# Shaping a minibinder for MoaB

The surface we are looking at is mostly helical, with some strand and loop alongside, and it mixes leucines and an isoleucine with polar and charged side chains. It belongs to our target, the archaeal molybdenum cofactor biosynthesis protein MoaB.

Target sequence: MSVPEMHKQGAPSKISFAIVIVSDSRYTQFINGELIDDATTPLIKDLIYKNGFTVHSTHYIPDERSEITKKLIQLLSSNVNVILFSGGTGLAKRDVTVETLEPLFEKKIPGFGELLRNLSYEKISSAAMLTRSTAGILKDKIIFCLPGSPDAVKLALEKLILPECGHILKHLK

Starting minibinder, 81 residues: DKTIKKMIKKAEEEQKKRPGAFSLYVMMYAGYLKYKGEPDFYEKFKKEIKEYKKENGYDDFDLDLDDIDVDNFDDFDFDLD

Every structure and binding outcome here was computed from modelled interfaces, and none was measured. Each variant was compared with its parent sequence, the best design up to that point. Swaps always refer to the binder.

## 1. Lysine in place of Glu43

With lysine in place of Glu43, the variant was predicted to come out ahead of the starting sequence. The binder, previously without a reliable placement, now settled on MoaB. Yet Lys43, in its third helix, made no lasting target contact, so direct contacts did not explain the gain. The swap was kept.

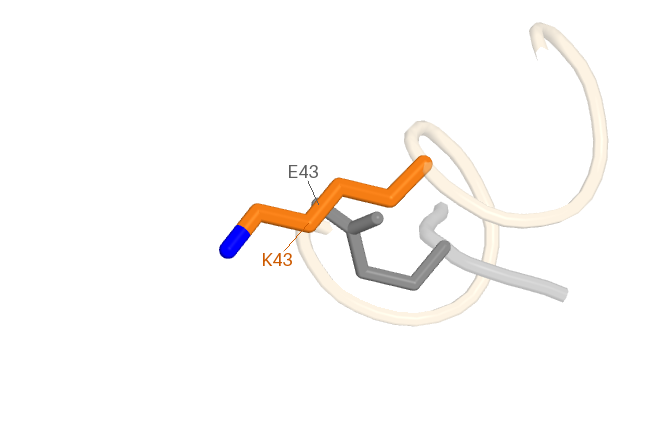
Lysine (orange) in place of Glu43 (gray), with target residues, otherwise blue, too distant to be drawn. Throughout, dashed lines are the polar contacts of just the one model drawn; the text follows the consensus of the predictions, so the two can differ.

## 2. Serine in place of Val70

For serine in place of Val70, predicted binding deteriorated sharply. This loop valine had only grazed the target's Ser77, but with serine the binder's placement became uncertain. Perhaps the nonpolar side chain helped organize the loop. Valine stayed.

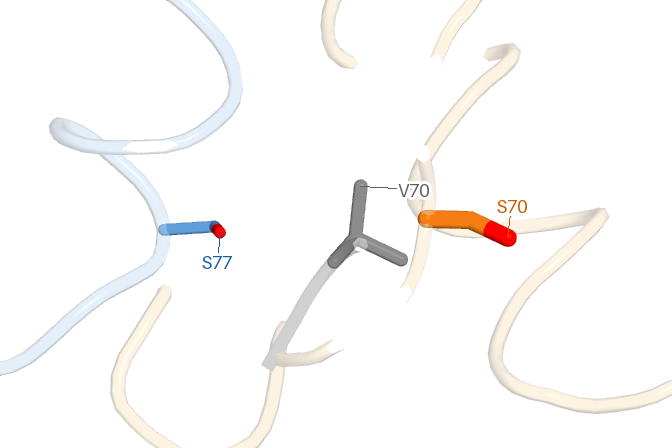
Serine in place of Val70, beside target Ser77.

## 3. Histidine in place of Arg18, methionine in place of Phe76

Histidine in place of Arg18, with methionine in place of Phe76, left a large predicted advantage to the parent sequence. Both sat in loops. Arg18 had hydrogen-bonded to the target's Leu104 backbone and rested against its Glu106, while Phe76 had lain against target Lys139. The variant lacked a dependable placement and was dropped, with neither swap separately to blame.

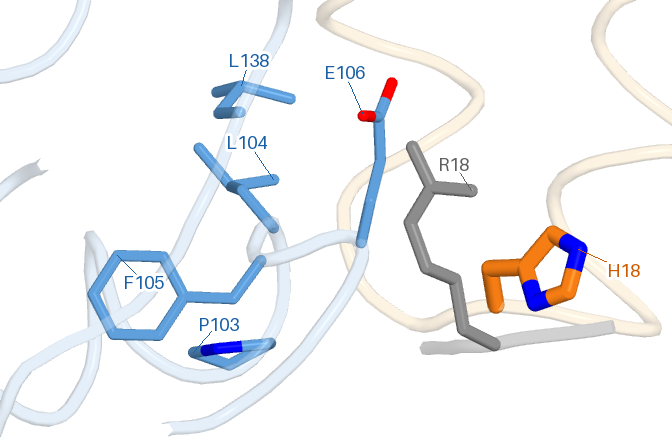
Histidine in place of Arg18, overlaid on the parent's pose near target Leu104 and Glu106.

## 4. Glutamine in place of Pro19, methionine in place of Asp69

With glutamine in place of Pro19 and methionine in place of Asp69, the modelled hold loosened greatly. In the binder's loops, Pro19 had met target Pro103, and Asp69 had made a backbone hydrogen bond to target Gln74. No clear binding position survived, possibly through loss of proline's rigidity or aspartate's charge. Both swaps were discarded.

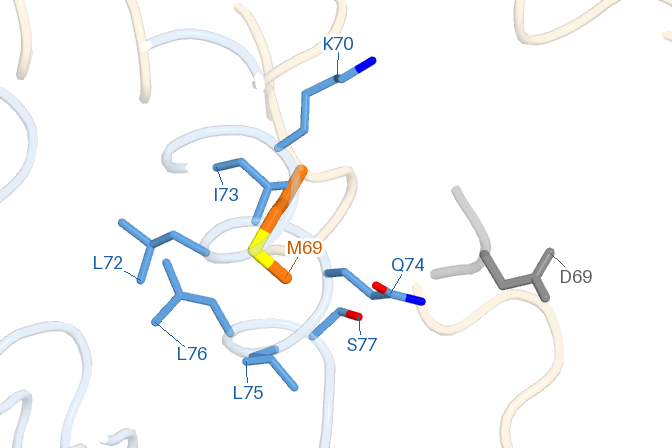
Methionine in place of Asp69, overlaid on the parent's pose near target Lys70, Ile73 and Gln74.

## 5. Leucine in place of Arg18, alanine in place of Asp69

Leucine in place of Arg18, with alanine in place of Asp69, was predicted to fall far behind. The original residues had hydrogen-bonded to target Leu104 and Gln74, respectively, and with both turned nonpolar the binder could not be placed reliably. Either change might have been responsible, and the parent sequence stood.

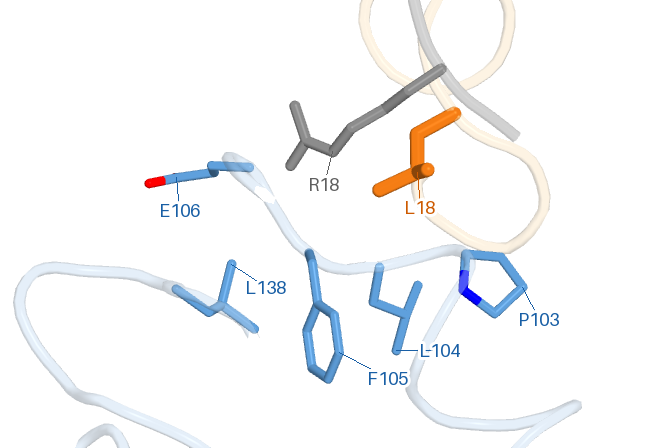
Leucine in place of Arg18, near target Pro103, Leu104 and Glu106.

## 6. Asparagine in place of Asp71, leucine in place of Phe73

For asparagine in place of Asp71 and leucine in place of Phe73, computed binding worsened greatly. Asp71 had made a backbone hydrogen bond to the target's Ser77 and touched its Ser78, while Phe73 had leaned on that same Ser77. Losing a charge or an aromatic ring may have unsettled this loop, since the docking became uncertain. Neither swap was kept.

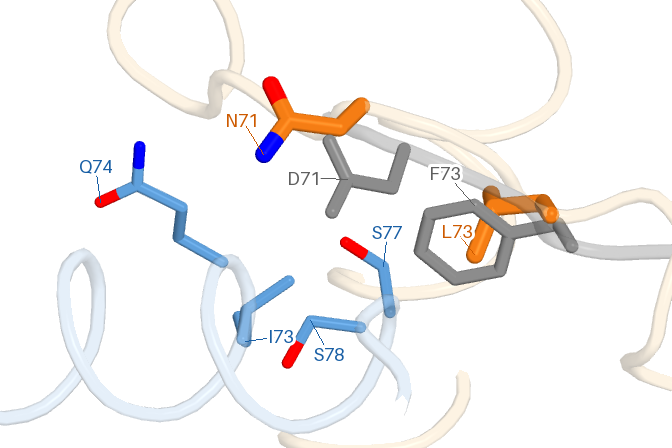
Asparagine in place of Asp71 and leucine in place of Phe73, near target Ser77 and Ser78.

## 7. Isoleucine in place of Leu24, serine in place of Asn72

Against isoleucine in place of Leu24 and serine in place of Asn72, the parent sequence held a wide predicted advantage and was retained. Leu24, in the second helix, had nestled against target Leu104 and Leu138. Asn72, in a loop, had hydrogen-bonded backbone to backbone with target Ser77. The variant found no convincing fit. Isoleucine branches closer to the backbone and may have suited this spot poorly, but it was not tested alone.

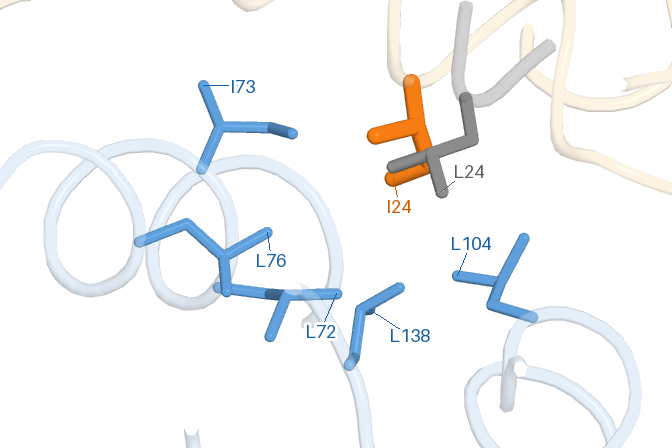
Isoleucine in place of Leu24, near target Leu72, Leu76, Leu104 and Leu138.

## 8. Methionine in place of Gly20

With methionine in place of Gly20, the predicted grip weakened severely. Glycine had only brushed target Leu104, yet methionine left the binder's position unresolved. The loop may have needed glycine's small size or backbone freedom, and glycine remained.

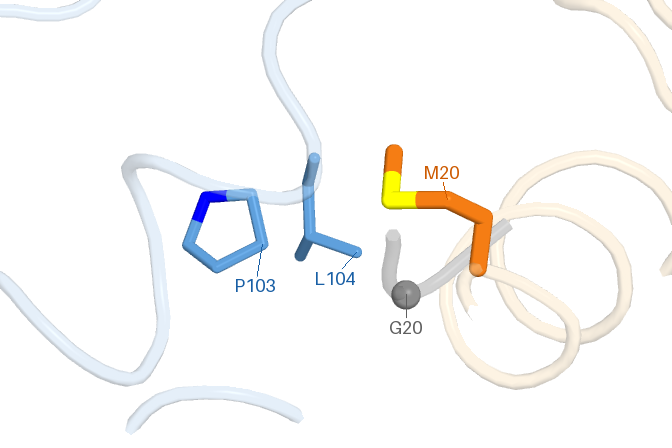
Methionine in place of Gly20, beside target Pro103 and Leu104.

## 9. Glycine in place of Met27, isoleucine in place of Leu63

Glycine in place of Met27, with isoleucine in place of Leu63, came out ahead in the prediction. Met27, in the second helix, had pressed against target Thr69 and Ile73, whereas glycine just skimmed the latter. Meanwhile, loop residue Ile63 settled against target Thr69 and Lys70, where leucine had made no consistent contact. The new packing may have offset the loss, and both swaps entered the parent sequence.

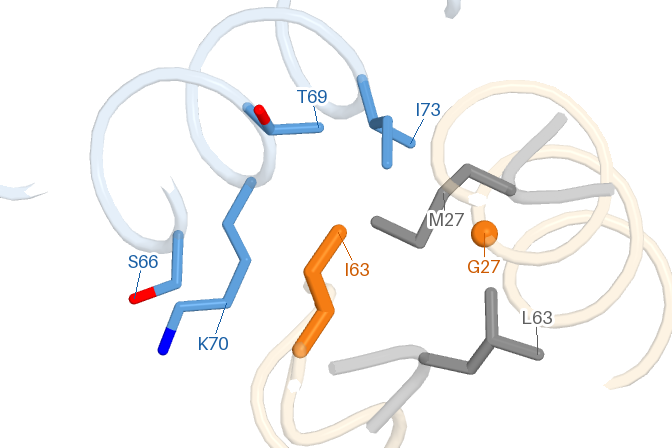
Glycine in place of Met27 and isoleucine in place of Leu63, near target Thr69, Lys70 and Ile73.

## 10. Leucine in place of Gly31

For leucine in place of Gly31, expected binding deteriorated steeply. This second-helix glycine had no stable target contact to lose, so contacts did not explain why the binder's placement became doubtful. The parent sequence was unchanged.

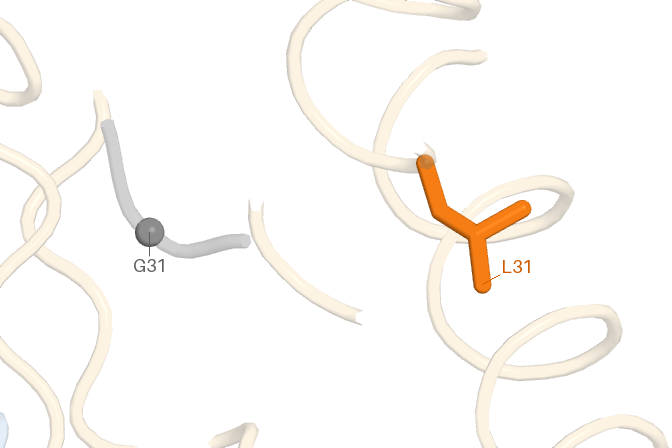
Leucine in place of Gly31, overlaid on the parent's pose, with no target residue close enough to draw.

## 11. Arginine in place of Ala21

Arginine in place of Ala21 gave the parent sequence a large predicted advantage. Alanine, in the second helix, had scarcely reached target Leu104, while arginine lay against it and hydrogen-bonded to its backbone. These added contacts did not account for the loss, though the extra bulk or charge may have carried a cost. Alanine stayed.

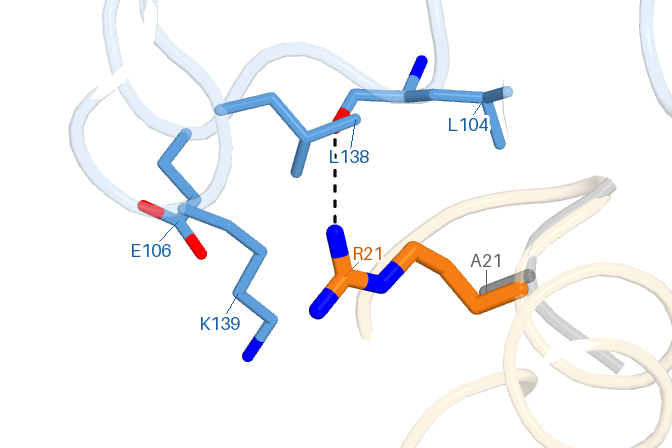
Arginine in place of Ala21, near target Leu104, Glu106, Leu138 and Lys139.

## 12. Methionine in place of Phe73

With methionine in place of Phe73, the modelled hold loosened. Both side chains rested on target Ser77, but the rigid aromatic ring may have supported this loop contact better than a flexible chain. That would also fit the earlier variant carrying leucine here. Phenylalanine was retained.

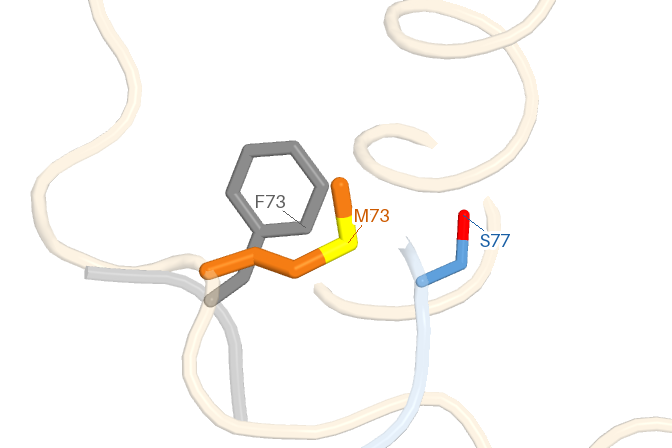
Methionine in place of Phe73 beside target Ser77, with the parent overlaid on the new pose.

## 13. Glutamine in place of Arg18

Glutamine in place of Arg18 was predicted to land far behind the parent sequence, where arginine lay against target Leu104. This single swap was enough to make the placement unreliable. Together with the histidine and leucine variants, it suggested a need for arginine's reach and positive charge near target Glu106. Arginine remained.

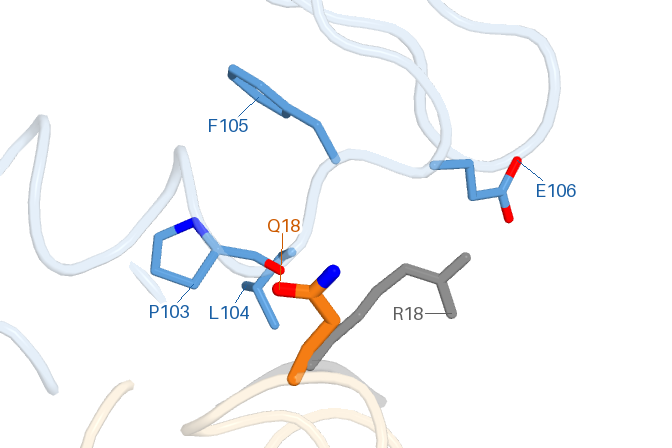
Glutamine in place of Arg18, overlaid on the parent's pose near target Leu104 and Glu106.

## 14. Lysine in place of Pro39

For lysine in place of Pro39, predicted binding improved. Neither residue engaged the target consistently, so any explanation was indirect, perhaps a steadier third helix or a change in overall charge. The swap was carried forward.

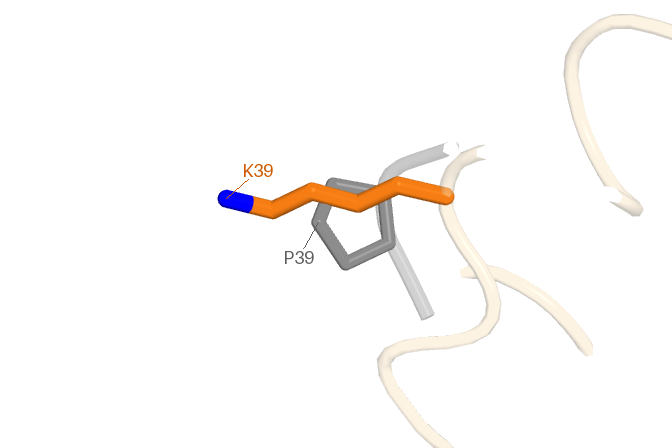
Lysine in place of Pro39, with no target residue near enough to show.

## 15. Glutamate in place of Ser23, leucine in place of Gly31

Glutamate in place of Ser23, with leucine in place of Gly31, gave the variant the predicted advantage, and both were kept. Neither original second-helix residue had held a target contact. Now Glu23 brushed target Thr69 and Ile73, and Leu31 sat against that isoleucine.

Elsewhere, binder Met28 gained target Leu76 and Ser77, and binder Asp64 made a backbone hydrogen bond to target Lys70. Binder Arg18 lost target Pro103, and binder Leu24 lost target Ile73 and Leu104. Leu31 had fared badly alone, so its effect apparently depended on context, whether Glu23, the inherited Lys39 or both.

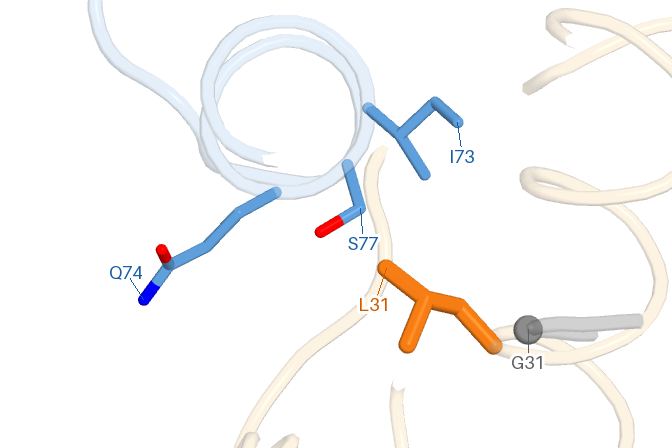
Leucine in place of Gly31, near target Ile73, Gln74 and Ser77.

## What this target wants from a binder

That last variant was the best overall, predicted to be far better than the start and with a confidently modelled interface.

Final sequence: DKTIKKMIKKAEEEQKKRPGAFELYVGMYALYLKYKGEKDFYKKFKKEIKEYKKENGYDDFDIDLDDIDVDNFDDFDFDLD

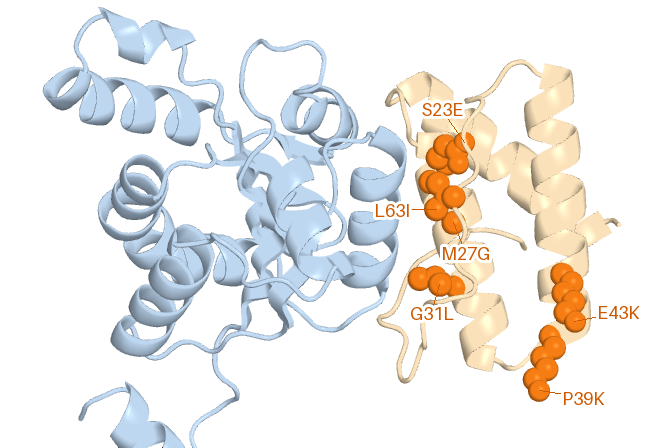
The final complex, with MoaB pale blue, the binder pale orange and side chains that differ from the start as orange spheres.

The predictions favored a nonpolar face on the binder's second helix. Leu24 met target Leu72, Leu76 and Leu138, while Met28 and Leu31 covered target Ile73. Nonpolar loop residues extended that cover, with binder Phe61, Ile63 and Ile68 lying along target Ser66, Thr69, Lys70 and Gln74.

Around this core they favored complementary charges: binder Arg18, Asp67 and Asp74 formed salt bridges with target Glu106, Lys70 and Lys141, respectively. Rings added further packing, with binder Pro19, Phe73 and Phe76 against target Pro103, Ser77 and Lys139. Hydrogen bonds joined binder Tyr25 to target Lys139, and the backbones of binder Asp74 and target Ser77. Away from the interface, lysines were preferred at binder positions 39 and 43.

The predictions argued against the tested replacements for binder Arg18 and Phe73, bulky side chains at positions 20 and 21, and serine at position 70. They also favored judging swaps in context, since an added contact could accompany a worse design, and a swap that failed alone could belong to a better one.